# Shaping a Minibinder for a SocA-like Panacea Domain

The target is an antitoxin SocA-like Panacea domain-containing protein from Bacteroidales, possibly a single domain of the full protein.

Target sequence: MNTCNMRAEKDILKIKAVLLYMLNKFDEKVDFIKLFKLLYLAQKEHLRLYGIPLIKDDFYTFKAGPAPSIIYNICKFAKGECSDKSLELIAKTIQVTTEKDKKVNFVKALENPDMNRLSKSNLRVIDDIYDKYQACSSSKLSNITHDAAWRKNWNEDEKKPKKIPINDIVLAAGVSDGMRKYIQESLLMNGMS

Starting binder sequence: MKKKKYDRGASPYDKAVEPRAPAFQKYSKSGNAPSKKARKELLKLLKELLNDISAAEEAEERR

Computed backbone of the complex, before any changes:
């Protein structure tokens, strides 16, 4: 039996719980940019406060700022633009709509999160980030998230998405030098680089 | 805007994260590397976190 495949499947259920919890903070729907930037800010804050990531999703550089890869693909599947069948069950728990006159994608949760997969630290960070930034426009959130981790990994000439190494996110989050070696060991034990 | 309220039982993730958080934050604020003993204790709690996550995910699959 391949334990790596089983852990990857269990990691996606945590991603689902985090996604649905953040989505359910909104009374109706939220656009992709705001959702993804709030999730990036929550990842940074969780690393800053607890030394472990909120989710085991990779963030990539996009022109508008960092975005989580698995979550973006889940949203694209729900929109009909992704063929990865492994995401189908989770994609059915969200609804994506597009306002054609504005060409803006929105997403809302169709289910409540599995709260047993969310720690007090996860809830605290997500609540605090939502409360702090929920009134910000998507444009302002985009600007805020062009941080050092994004700038180091964005190629302006190619304008092509690139994975942001989690260590760069840790550094951008302001984790102290005294804890950096511990965090690197922790990430390796948890299967992240 | 009103926050949604969820009925949340005891979470096995709390067991692993909450004991570790004060020690992590203490050393993170100080800027000093933790002692060898403190690092071993933090790594022990991390191993327990990984075990608790695996157990919680296994229990959820049976539900």
């Amino acid at each position: 039996m391949n334990t790596c495949n089983m852990r990857a499947e269990k990691d996606i259920l945590k991603i689902k719980a985090v996604l649905l919890y953040m989505l359910n903070k909104f009374d109706e729907k939220v656009d992709f940019i705001k959702l993804f930037k709030l999730l990036y800010l929550a990842q940074k804050e969780h690393l800053r406060l607890y030394g472990i990531p909120l989710i085991k999703d990779d963030f990539y550089t996009f022109k508008a700022g960092p975005a989580p890869s698995i979550i973006y693909n889940i949203c694209k599947f729900a929109k009909g633009e992704c063929s990865d069948k492994s995401l189908e069950l989770i994609a059915k728990t969200i609804q994506v709509t597009t306002e054609k006159d504005k060409k803006v994608n929105f997403v809302k949760a169709l289910e409540n999160p599995d709260m047993n997969r969310l720690s007090k630290s996860n809830l605290r960070v997500i609540d605090d980030i939502y409360d702090k930034y929920q009134a910000c426009s998507s444009s302002k959130l985009s600007n805020i998230t062009h941080d050092a981790a994004w700038r180091k990994n964005w190629n302006e000439d190619e304008k092509k998405p690139k994975k942001i190494p989690i260590n760069d996110i840790v550094l951008a989050a302001g984790v102290s030098d005294g804890m950096r070696k511990y965090i690197q060991e922790s990430l390796l034990m948890n299967g992240m680089s | 805007m009103k926050k949604k309220k969820y009925d949340r039982g005891a979470s096995p993730y709390d067991k692993a994260v909450e004991p570790r958080a004060p020690a992590f934050q203490k050393y993170s604020k100080s800027g000093n590397a933790p002692s060898k003993k403190a690092r071993k204790e933090l790594l022990k709690l991390l191993k327990e976190l990984l075990n608790d996550i695996s157990a919680a995910e296994e229990a959820e699959e049976r539900r």

The site has three main parts: a patch around target L49, Y50 and I52, a stretch from N112 to L123 that runs from loop into helix, and a helix bearing M179, Y182 and M189. The 63-residue binder meets them with an N-terminal loop and two helices.

Every structure and outcome described here is computed, and none is measured. Each round mutates the best design so far, called the reference, and is compared with it.

## The two binder helices

Round 1 changes Y to R at position 13, D to E at position 14 and A to S at position 21. In the reference, Y13 rests on target R117 and S119, D14 lies against target K120 and hydrogen bonds to its backbone, and A21 touches target Y50. The combination is computed to be strongly unfavorable, with no reliable bound structure. Losing the aromatic ring at 13 may matter, but the three effects cannot be separated.

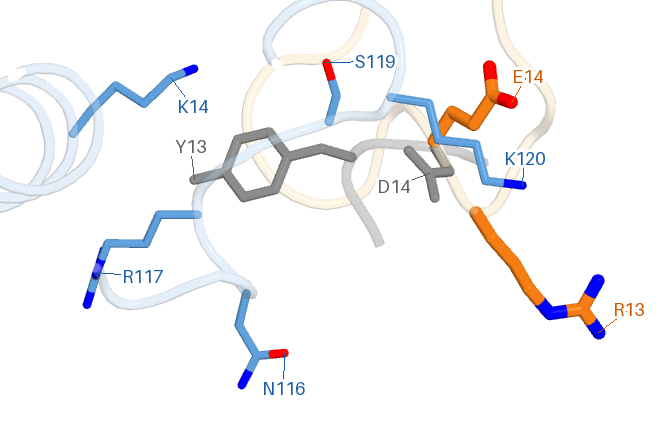
Binder mutations Y to R at 13 and D to E at 14 near target R117, S119 and K120, with old side chains gray, new ones orange and target residues blue. Only one of the repeated predictions is pictured each time, with dashes for its possible hydrogen bonds; only those that persist from model to model count as bonds in the text.

Round 2 changes S to I at position 28, where the serine only grazes target R48, S176 and M179. This is computed to be unfavorable, and the binder's placement becomes uncertain. A branched hydrophobic side chain may fit poorly at this partly polar edge.

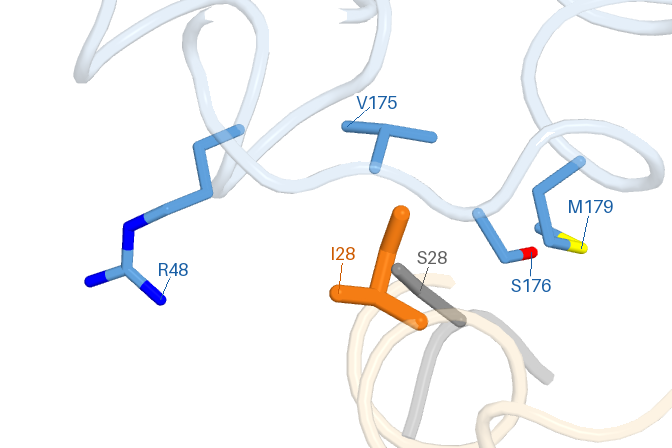
S to I at binder position 28, beside target R48, S176 and M179.

Round 3 combines D to W at position 14, L to F at position 46 and E to N at position 57. D14 holds the backbone of target K120, L46 lies on target S186, and E57 touches target K10 near the like charge of target D11. The set is computed to be strongly unfavorable and yields no dependable complex. Tryptophan may be too large for a close approach to the backbone, though it is not tested alone.

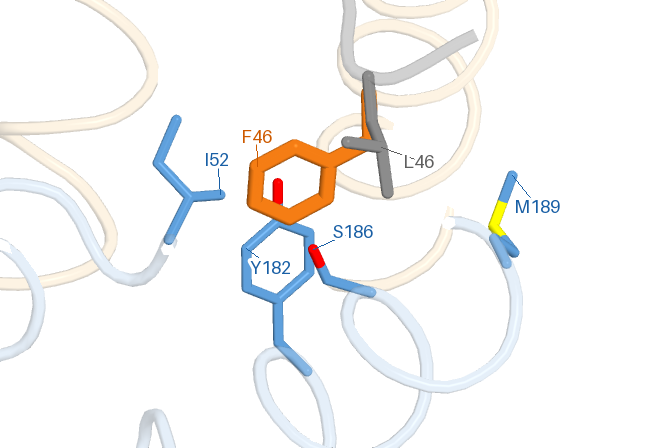
L to F at binder position 46, overlaid on the earlier design's pose, with target I52, Y182, S186 and M189.

Round 4 changes E to Y at position 60. The glutamate rests on target R117 but also sits close to the negative charge of target D114. The mutation is computed to be favorable. Y60 lies against target N116 and R117 and hydrogen bonds to the N116 backbone. Removing the repulsion while adding a broad ring probably outweighs the losses elsewhere, which include salt bridges from binder K3 and R63. This design becomes the reference.

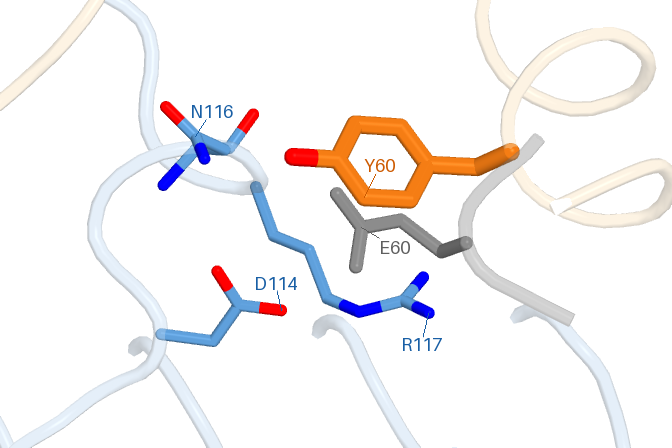
E to Y at binder position 60, with target D114, N116 and R117.

Round 5 changes A to F at position 21, whose methyl group touches target Y50. The result is computed to be strongly unfavorable. No trustworthy pose emerges, so contacts cannot explain it; the ring may be hard to accommodate with the neighboring residues as they stand.

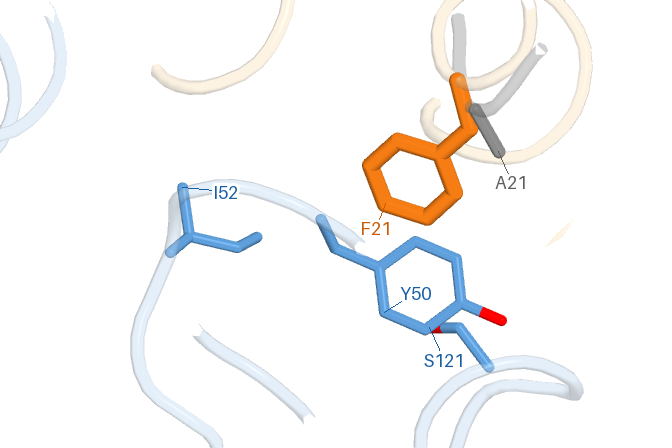
A to F at binder position 21, near target Y50, I52 and S121.

Round 6 changes S to D at position 54, which has no consistent partner on the target. Its effect is computed to be about neutral. D54 forms a salt bridge with target K56, and binder E57 regains target K10. Exposed ion pairs often add little because water solvates the separate charges well, which may be the case here. The reference keeps its serine.

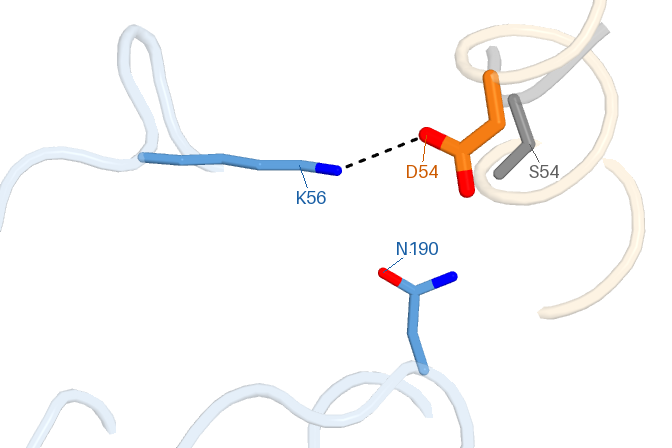
S to D at binder position 54, with target K56 and N190.

## Around target K120 and Y50

Round 7 changes D to S at position 14, the residue bonded to the backbone of target K120. On this reference, the mutation is computed to be strongly unfavorable, leaving no well-defined complex. The present arrangement may depend on the aspartate's charge or reach.

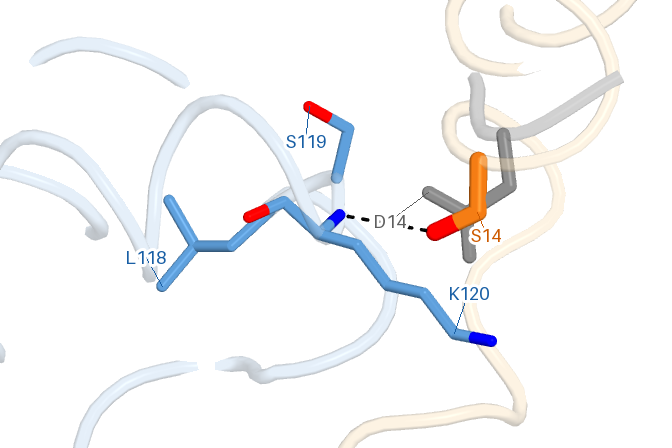
D to S at binder position 14, beside target L118, S119 and K120.

Round 8 changes A to Q at position 21, again at the contact with target Y50. Glutamine is computed to be strongly unfavorable, and the binder finds no convincing position. A polar amide may be a poor partner for the face of that ring.

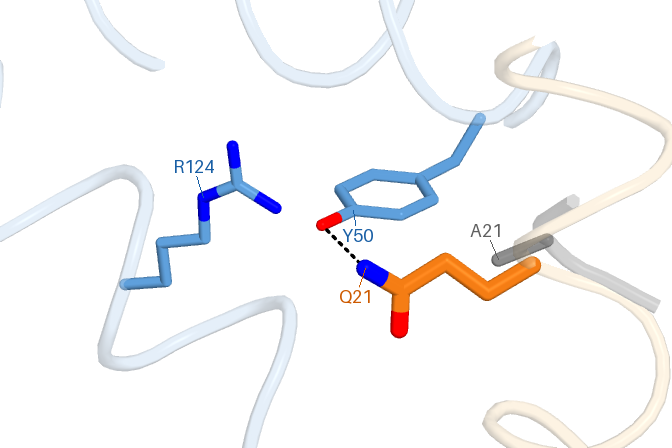
A to Q at binder position 21, with target Y50 and R124.

Round 9 combines A to F at position 21, F to Y at position 24 and L to Y at position 46. A21 touches target Y50, F24 covers target L49, Y50, G51, M179 and I183, and L46 meets target I183 and S186. Together the mutations are computed to be favorable, and all three enter the reference.

F21 now spans target Y50, I52 and S121. Y24 keeps the old contacts, adds target Y182, and hydrogen bonds to the backbone of target L47 and R48. Y46 reaches target I52, S186, M189 and N190. Binder P12, A33 and P34 also gain contacts, while V17 and E18 lose theirs, suggesting a shift in seating. Since F21 alone is unfavorable in round 5, it probably needs one or both tyrosines, although the individual contributions remain unknown.

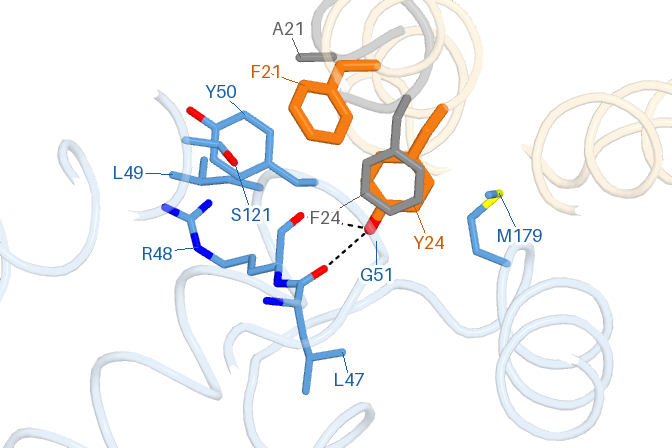
A to F at binder position 21 and F to Y at 24, with target L47 through G51, S121 and M179.

## Around target Y182 and S119

Round 10 changes L to Y at position 42, where leucine leans on target Y182. The larger residue is computed to be strongly unfavorable and gives no reliable pose. There may be too little room for another ring here.

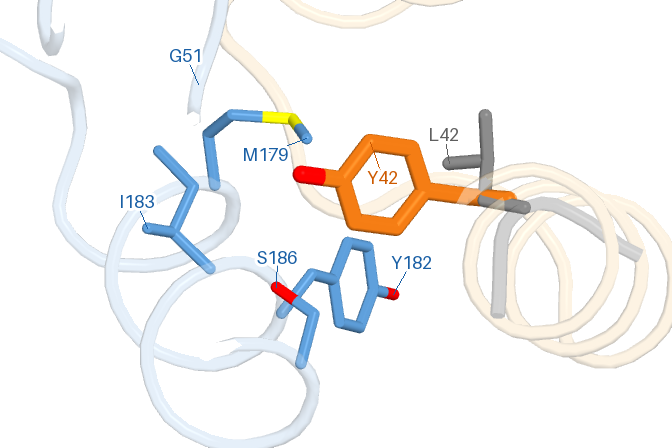
L to Y at binder position 42, near target M179, Y182 and I183.

Round 11 changes D to S at position 14 on the current reference, where D14 touches target S119 and K120 and bonds to the K120 backbone. This time the mutation is computed to be favorable. S14 retains the hydrogen bond and the S119 contact. Binder M1 settles on target A109, E111 and N112, while binder L50 leaves target M189 and N190. The reference differs from that of round 7 only by the three aromatic mutations, so their seating may suit a shorter side chain at 14. S14 is carried forward.

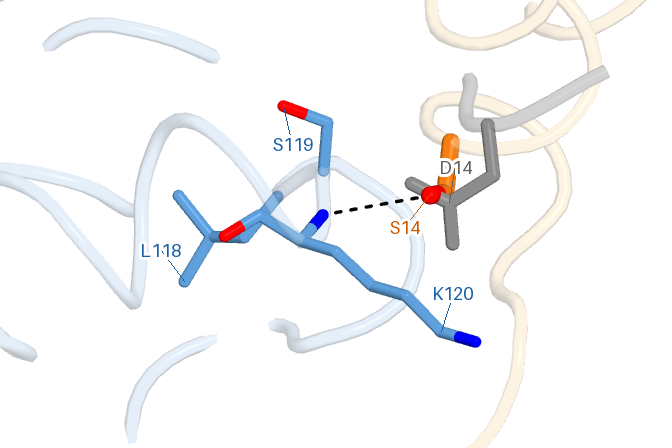
D to S at binder position 14, with target L118, S119 and K120.

Round 12 repeats L to Y at position 42, now with S14 present and the leucine still against target Y182. Once more it is computed to be strongly unfavorable. Y42 keeps that contact and binder P34 joins it, but binder Y24 loses Y182. Binder Y13 also loses target K14 and its backbone hydrogen bond to target N116. The extra bulk seems to disturb contacts both nearby and far away.

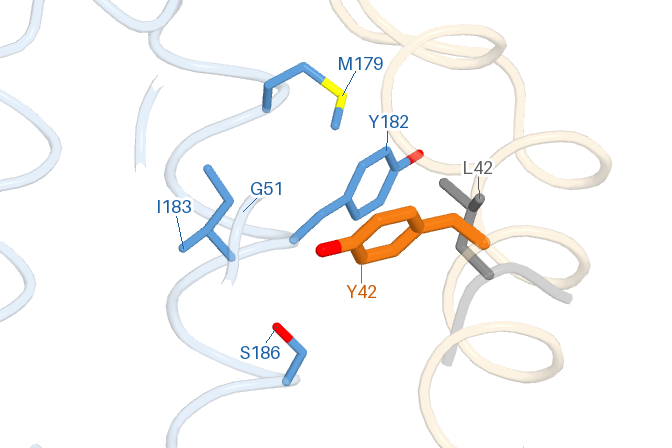
L to Y at binder position 42, among target G51, Y182, I183 and S186.

Round 13 changes S to D at position 14, N to K at position 32 and E to K at position 61. S14 engages target S119 and K120, N32 brushes target G178, and E61 forms salt bridges with target K10 and R117. This set is computed to be strongly unfavorable. D14 keeps the backbone bond, K32 has no lasting partner, and K61 merely skims target M6. Binder K2 and R8 gain contacts, but M1 lets go. Reversing the charge beside two basic residues is a plausible cost, as is undoing round 11.

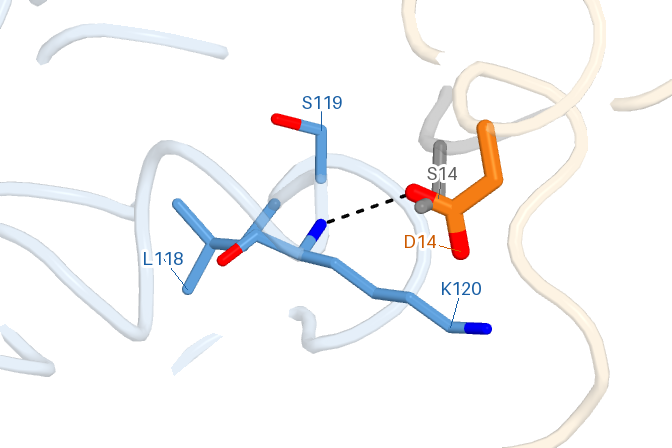
S to D at binder position 14, next to target L118, S119 and K120.

## The target helix and the binder's N-terminal loop

Round 14 changes S to D at position 14, L to H at position 43 and Y to Q at position 46. S14 holds the target K120 backbone, L43 covers target Y182, E185, S186 and M189, and Y46 links target I52 to that same helix. The computed effect is strongly unfavorable, with no credible complex. More polar residues at 43 and 46 probably weaken the packing, but the return of D14 confounds that reading.

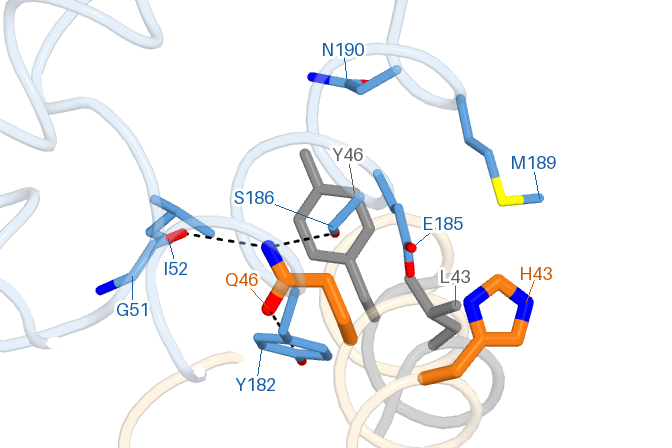
L to H at binder position 43 and Y to Q at 46, with target I52, Y182, S186 and M189.

Round 15 changes Y to K at position 6, R to Y at position 8 and L to H at position 42. Y6 rests on target Y21, P113 and M115 and hydrogen bonds to target N24 and N112. R8 bonds to target Y21, touches L123 and pairs with D127, while L42 meets target Y182. The three are computed to be strongly unfavorable.

K6 loses the tyrosine's contacts and approaches the like charge of target K25, and binder M1 detaches. Y8 lies along target K120, L123 and R124 and hydrogen bonds to D127, while H42 hydrogen bonds to target Y182. These new contacts apparently fail to repay the loss of the Y6 ring and the R8 salt bridge, though no mutation is isolated.

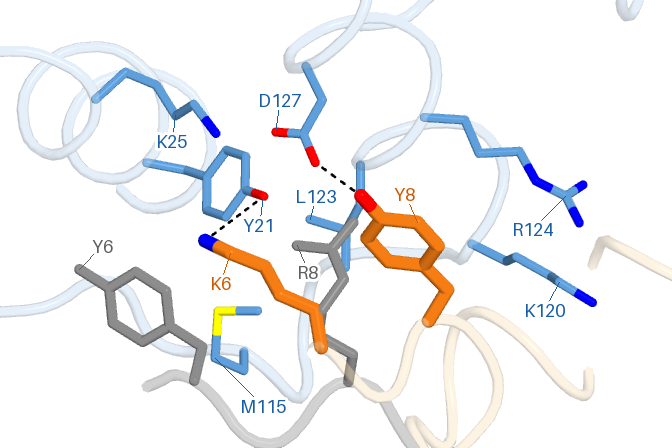
Y to K at binder position 6 and R to Y at 8, with target Y21, K25, L123 and D127.

## The resulting interface

The best design is the reference from round 11, carrying S14, F21, Y24, Y46 and Y60. It is computed to be far more favorable than the start, and its interface is predicted with confidence.

Final binder sequence: MKKKKYDRGASPYSKAVEPRFPAYQKYSKSGNAPSKKARKELLKLYKELLNDISAAEEAYERR

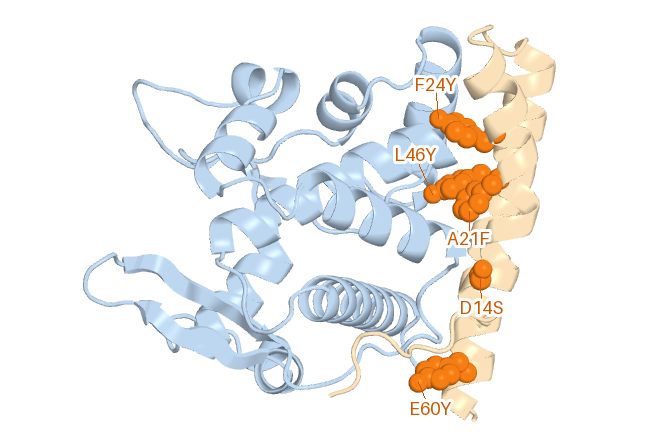
The whole final complex, with the target pale blue, the binder pale orange and side chains that differ from the start as orange spheres.

The predictions favor an aromatic center, with binder F21, Y24 and Y46 together covering the target's L49 to I52 patch and the helix from M179 to N190. Beside them, leucines suit binder positions 42 and 43. With that center in place, a small hydrogen-bonding residue at 14 suits the target K120 backbone. Binder Y13 and Y60 lie against target R117, and E61 complements target K10 and R117. In the binder's loop, the modelled anchors are the ring of Y6 and the positive charge of R8.

The predictions argue against tyrosine at 42, isoleucine at 28, an acid at 60 near target D114, and F or Q at 21 without supporting changes. Lysine at 6 or 61 and polar replacements at 43 and 46 are also suspect, though tested only in combinations. Above all, the side chains favored at 14 and 21 depend on the rest of the binder, so they are best judged in the design that will carry them.